The target is a DUF4144 family protein from Photobacterium sanguinicancri.

Target sequence: MVSWPAILKLEGDSELTYFASQAQWNDSDDVHQAIYSDEDMLIDVTGKIFKLLEQPTQASLSMPEPVPSSSTIQLRSDNTSLYLDQICDLIKLHQSCIGDCCIAKISFPSIKHAIQSLAPAK

Starting nanobody, numbered sequentially along the chain: EVQLQASGGGLVQPGGSLRLSCAASGITSPFNSRSWYRQAPGKQREVVATILLSGSLVYQDSVEGRFTISRDMAKNTVYLQMNSLKPEDTAVYFCNAVKIDVSLRVYWGQGTQVTVSS

The predicted pose of the binder on its target:
Amino acid sequence: MVSWPAILKLEGDSELTYFASQAQWNDSDDVHQAIYSDEDMLIDVTGKIFKLLEQPTQASLSMPEPVPSSSTIQLRSDNTSLYLDQICDLIKLHQSCIGDCCIAKISFPSIKHAIQSLAPAK
Amino acid sequence: EVQLQASGGGLVQPGGSLRLSCAASGITSPFNSRSWYRQAPGKQREVVATILLSGSLVYQDSVEGRFTISRDMAKNTVYLQMNSLKPEDTAVYFCNAVKIDVSLRVYWGQGTQVTVSS
Repeated sequence: MVSWPAILKLEGDSELTYFASQAQWNDSDDVHQAIYSDEDMLIDVTGKIFKLLEQPTQASLSMPEPVPSSSTIQLRSDNTSLYLDQICDLIKLHQSCIGDCCIAKISFPSIKHAIQSLAPAK
Repeated sequence: EVQLQASGGGLVQPGGSLRLSCAASGITSPFNSRSWYRQAPGKQREVVATILLSGSLVYQDSVEGRFTISRDMAKNTVYLQMNSLKPEDTAVYFCNAVKIDVSLRVYWGQGTQVTVSS
């Protein structure tokens, strides 16, 4: 079970996407319509890594017309976790990607603080 | 292609010692972390010890003081020195590495069996 907030990390993309809650995750249509690779991951507030798995719905197997949101993305943990230093490394890459140059030091007292730093302003 | 090769497992009596090795190939730049995990029959895989790029060490509470993780950067190899072994340490031990660049990559080695029994 995911401990929110969490961040989505896509293969080949240094930009991280912040999600505050299960409700926000469930309501994000773009997330549930995307195709994921084995190196796409959700990382929660405890540092736990979740794989993103596509599960076809019963409706998608029997419908002749395309059904929007025909599959549900499931999150499965393999008990692999990241530590604070590694979360900071990810945030450093994210900040470089969005044009925040001259990051002299990325340092947070906890994984929770690090992930929360990615929350939208206000 | 990155490969991790774990070795050094075996059968030992309680109180004995083993040294596991995990050699990495296919990459010359340092990993962000190197770890040992273990999985006992019917249990979930769990982290045992980690060495971070900074040199920081993290241990599972049940092995702290008995196990020591170390690395040889020139050989791209990490070690797990296991002392004062107990029957509950019996498991398949896996090495793990994390590399963070544009992508986050997690690598696993094949397991090596450690059996502690009298």

All structures and changes in binding described here are computed predictions rather than measurements.

## Step 1: I100T

It seems that I100T, placed in the starting design, is highly unfavorable to predicted binding. In CDR3, I100 rests against target Q86, D89 and L90, whereas the mutant cannot be placed reliably. Threonine is shorter and more polar, and probably covers this patch poorly. The starting design remains the reference, the best design so far.

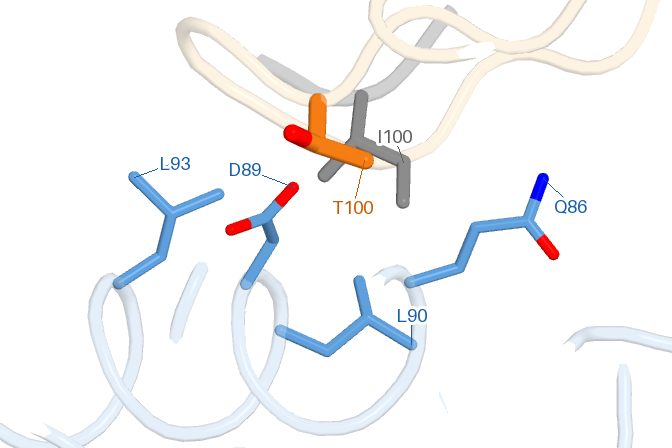
I100T beside target Q86, D89, L90 and L93, with the old side chain gray, the new one orange and target residues blue. Here and below, any dashes link polar atoms that lie close in one sampled model; only those that persist from model to model count as bonds in the text.

## Step 2: V98H

Per the calculation, V98H appears to compromise binding severely. The CDR3 valine makes a nonpolar contact with target L82, and no dependable bound structure emerges with histidine. A bulkier, polar ring may fit badly against this leucine. V98 is retained.

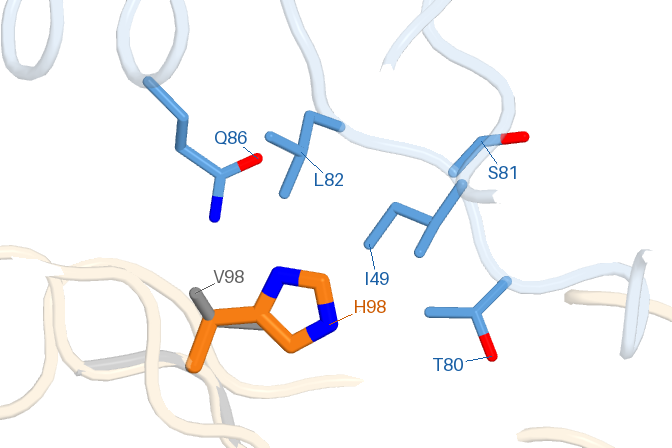
V98H overlaid on the reference pose, near target I49, T80, L82 and Q86.

## Step 3: S33L

S33L makes predicted binding much weaker and is discarded. In CDR1, S33 hydrogen-bonds to target Q86. Leucine has no hydroxyl to supply that bond and needs more room, either of which could explain the loss, although the mutant's position on the target is uncertain.

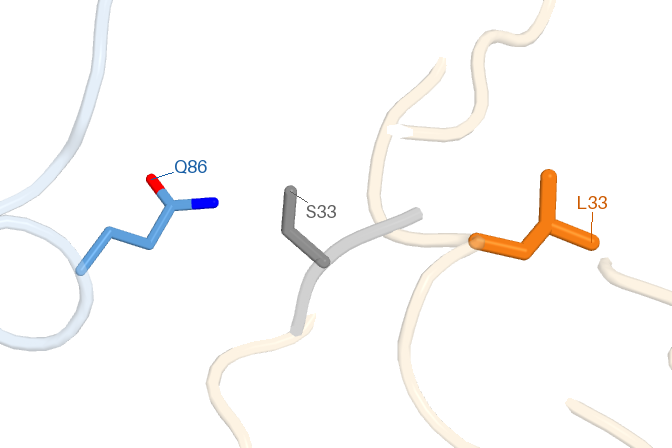
S33L overlaid on the reference pose, beside target Q86.

## Step 4: L104N

Modelled in the reference, L104N seems strongly unfavorable to binding. This CDR3 leucine lies against target M41, L82 and L90, a hydrophobic cluster. The mutant's contacts are unresolved, but an amide here would probably shed water without finding compensating hydrogen bonds. The leucine stays.

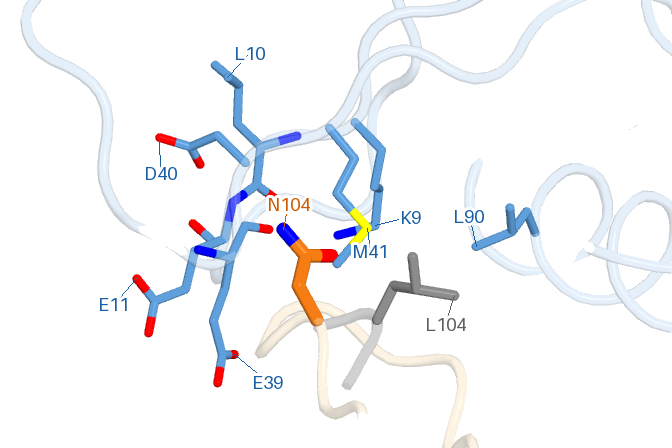
L104N overlaid on the reference pose, near target K9, E39, M41 and L90.

## Step 5: S103R

In the prediction, S103R appears to compromise binding, and it is not kept. S103 in CDR3 hydrogen-bonds to the backbone of target G12, in a loop. Arginine may be too long to reproduce such a close interaction, though the mutant yields no trustworthy arrangement to confirm this.

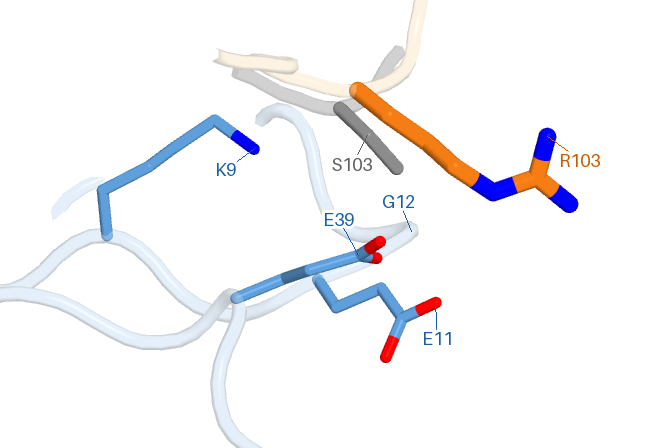
S103R with target K9, E11, G12 and E39.

## Step 6: V98G

V98G makes computed binding far weaker. Glycine removes the side chain that meets target L82, and the complex is no longer modelled with confidence. Lost nonpolar contact and a more flexible CDR3 are both plausible causes. The reference is still the starting design.

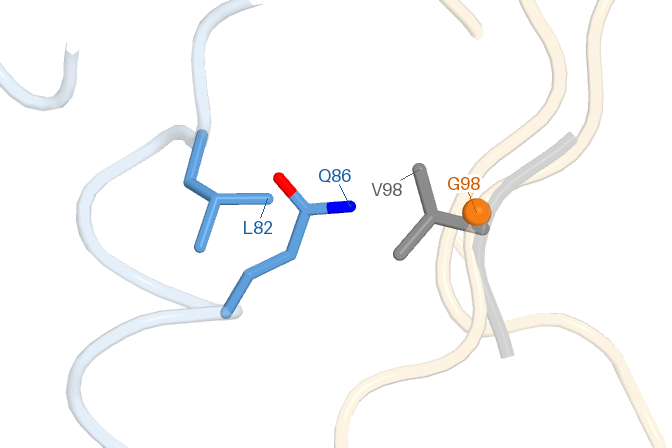
V98G overlaid on the reference pose, beside target L82 and Q86.

## Step 7: V58H

It seems that V58H is favorable to predicted binding. Both residues at this CDR2 position lie against target Y83, but the flat histidine ring may complement the tyrosine better. Elsewhere, binder L52 gains contact with target Q86 and binder L104 loses contact with target L82, so the benefit need not be purely local. V58H enters the reference.

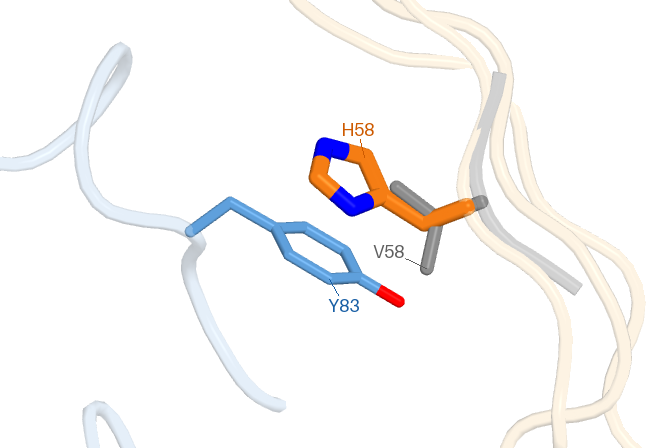
V58H beside target Y83.

## Step 8: N32R

According to the model, N32R appears to impair binding greatly. N32 in CDR1 hydrogen-bonds to target D89. Arginine could in principle form a salt bridge with that aspartate, yet no convincing bound arrangement is found. Its bulk may outweigh any charge attraction, and the mutation is dropped.

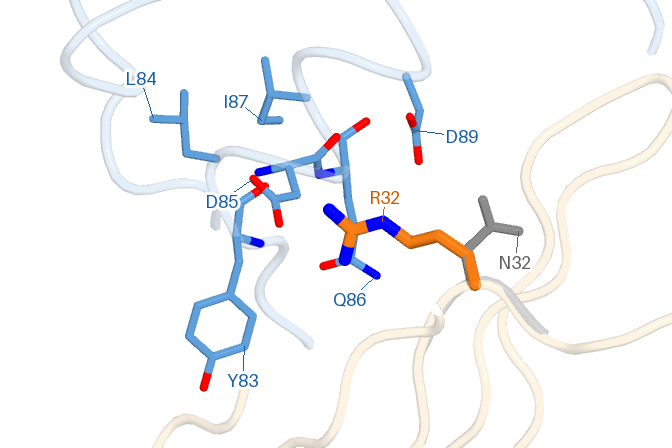
N32R overlaid on the reference pose, near target Y83, D85, Q86 and D89.

## Step 9: V102T

V102T leaves predicted binding about the same. Like valine, threonine at this CDR3 position touches target G12 and hydrogen-bonds through its backbone to target K9. It adds a bond between its own backbone and that of target D13, without evident benefit. Reliance on main-chain bonding may explain why a similarly shaped side chain is tolerated. V102 stays.

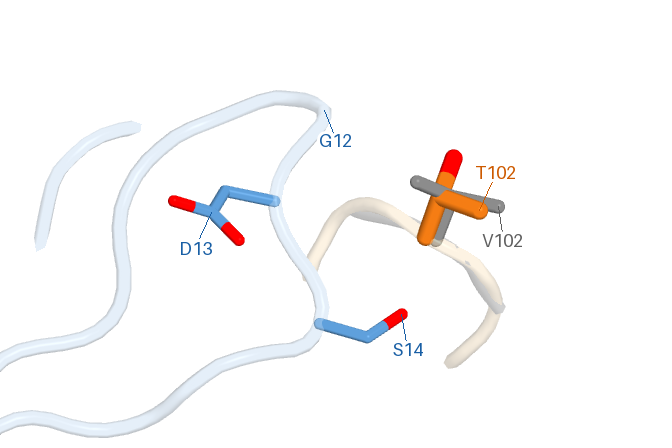
V102T with target G12, D13 and S14.

## Step 10: N32S

Placed in the reference, N32S seems favorable to modelled binding. The hydrogen bond from position 32 moves from target D89 to target Q86. Binder N96 also gains a hydrogen bond to target T80, while binder I100 loses contact with target D89. Taken with the arginine result, this suggests that a small polar residue suits the space beside the target helix. N32S is carried forward with V58H.

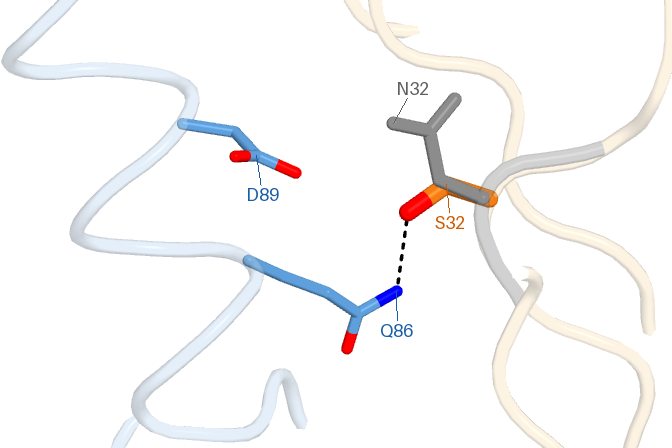
N32S with target Q86 and D89.

## Step 11: S103I

S103I makes predicted binding weaker and is set aside. The hydrogen bond to the backbone of target G12 disappears, and isoleucine only grazes target K9 and G12. Binder L104 also loses a contact with target I43. As with arginine, removal of a well-placed hydroxyl is a likely cause.

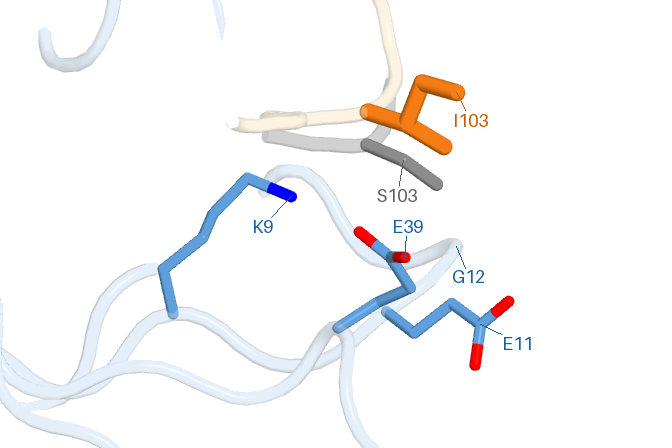
S103I with target K9, E11, G12 and E39.

## Step 12: S103T

Per the calculation, S103T appears to be roughly neutral. Threonine preserves the hydrogen bond to the backbone of target G12 and adds contact with target E11 and E39. This supports the inference that the hydroxyl matters more here than extra surface. The reference keeps S103.

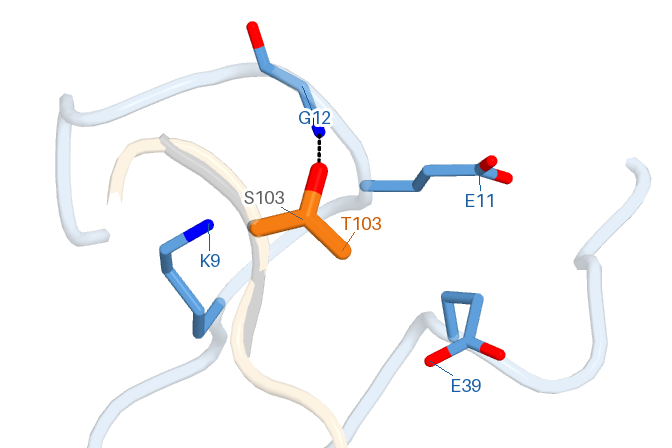
S103T with target K9, E11, G12 and E39.

## Step 13: S33D

It seems that S33D is highly unfavorable to computed binding. Aspartate still hydrogen-bonds to target Q86 and rests against it, but brings a negative charge close to target D89. Three other hydrogen bonds vanish, from binder S32, T50 and N96 to target Q86, Y83 and T80, respectively, although binder I100 regains contact with target D89. Charge repulsion plausibly unsettles the wider interface. S33 is retained.

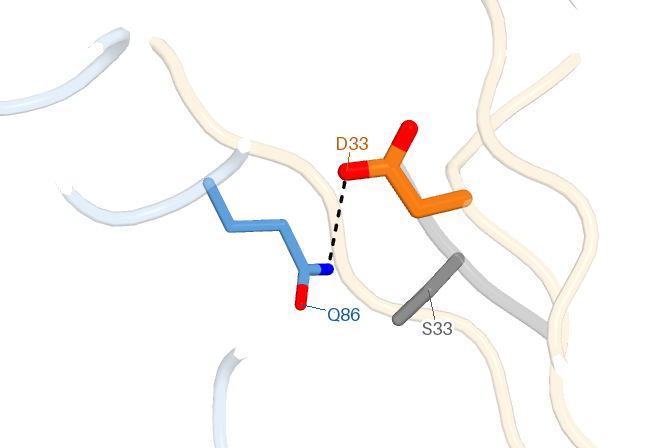
S33D beside target Q86.

## Step 14: V98I

In the prediction, V98I appears to boost binding. Isoleucine keeps the contact with target L82 and extends to target T80, and binder L104 again meets target L82. Hydrogen bonds are lost from binder Y37 to the backbone of target S81 and from binder N96 to target T80. Fuller nonpolar packing, which neither glycine nor histidine would offer, probably outweighs these losses. V98I joins N32S and V58H in the reference.

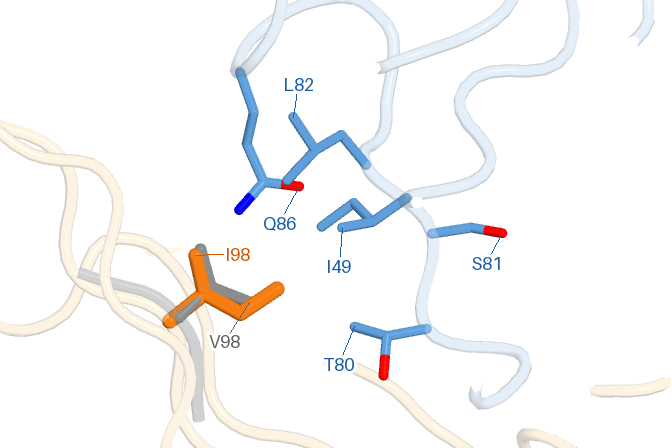
V98I with target I49, T80, S81, L82 and Q86.

## Step 15: S103T

S103T, now tested alongside I98, makes no appreciable difference to predicted binding. Threonine again keeps the bond to the backbone of target G12 and reaches target E11 and E39. Its neighbor, binder L104, trades contact with target I43 and L82 for target L90. Either hydroxyl-bearing residue seems adequate, and serine stays.

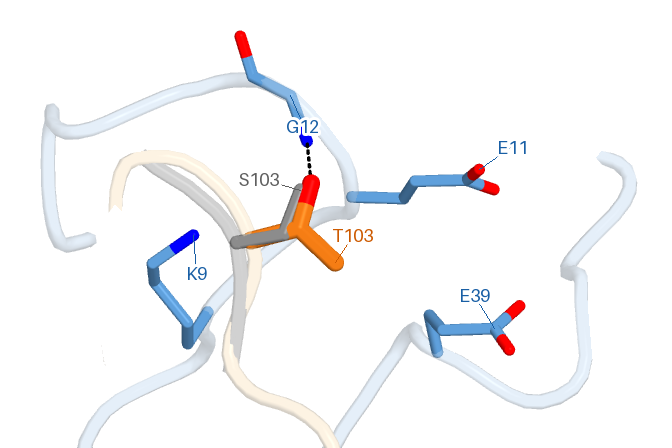
S103T among target K9, E11, G12 and E39.

## Step 16: V102T

Placed in the updated reference, V102T seems inconsequential for modelled binding. The backbone bond to target K9 and the contact with target G12 persist, and the main-chain bond to target D13 reappears. An additional hydrogen bond need not bring a net gain, perhaps because it replaces one made with water. The mutation is not adopted.

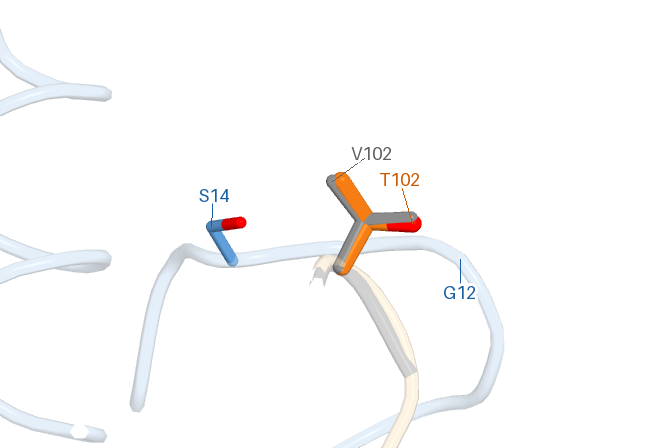
V102T with target G12 and S14.

## Step 17: L104I

According to the model, L104I appears to be about neutral. Leucine contacts target M41, I43 and L82, whereas isoleucine contacts target K9, M41 and L90. Binder V102 gains a main-chain hydrogen bond with target G12, and binder V106 loses contact with target M41. Set against the asparagine result, this suggests that hydrophobicity matters more than exact branching. L104 is kept.

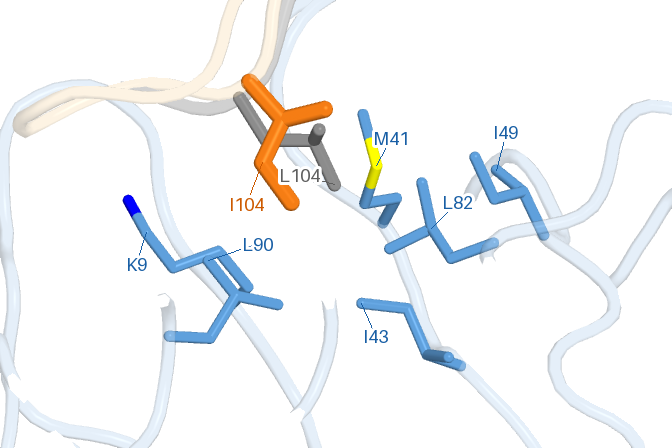
L104I with target K9, M41, I43, L82 and L90.

## Step 18: P30D

P30D leaves computed binding essentially unchanged. Neither residue at this CDR1 position makes a lasting contact with the target, which probably explains why a new charge is tolerated. Binder V102 gains a main-chain hydrogen bond with target G12, to no clear effect. The reference stands.

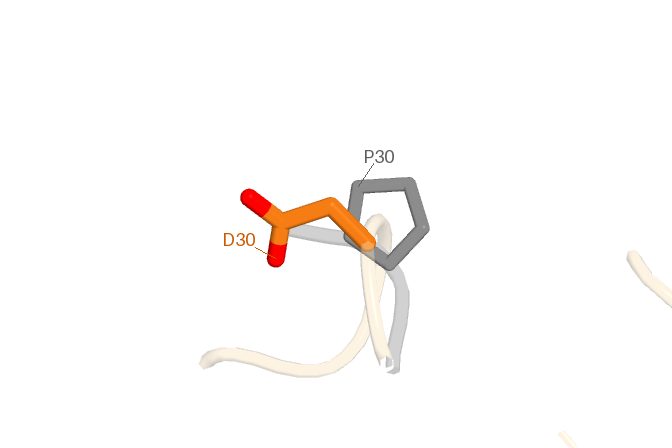
P30D, with no target residue near enough to be drawn.

## The final design and what the target favors

The best design overall carries N32S, V58H and V98I. Its predicted binding is far better than that of the starting nanobody, and its interface is modelled with moderate confidence.

Final sequence: EVQLQASGGGLVQPGGSLRLSCAASGITSPFSSRSWYRQAPGKQREVVATILLSGSLHYQDSVEGRFTISRDMAKNTVYLQMNSLKPEDTAVYFCNAIKIDVSLRVYWGQGTQVTVSS

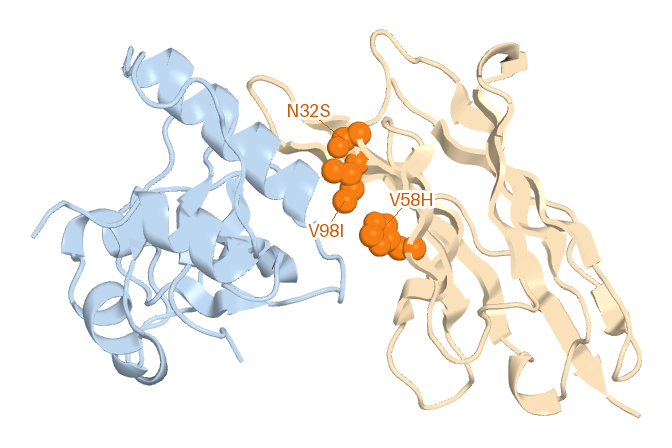
The final complex, with the target pale blue, the binder pale orange and the side chains changed by N32S, V58H and V98I as orange spheres.

The predictions favor an aliphatic core in CDR3, with I98 against target T80 and L82, I100 against target Q86 and L90, and L104 against target M41, I43 and L82. Isoleucine is the best residue tried at binder position 98, and it serves about as well as leucine at 104.

Around this core, they favor small hydroxyl-bearing side chains: serines at binder positions 32 and 33 to bond with target Q86, and serine or threonine at 103 to bond with the backbone of target G12. Histidine is preferred to valine at binder position 58, where it joins T50 and L52 around target Y83. Binder R105 forms a salt bridge with target E39, although its contribution, like those of binder T50 and L52, is untested. Binder positions 30 and 102 tolerate the mutations tried without gaining from them.

On the binder, the predictions argue against polar replacements at 98, 100 and 104, glycine at 98, bulky residues at 32, 33 and 103, and a negative charge at 33, close to target D89.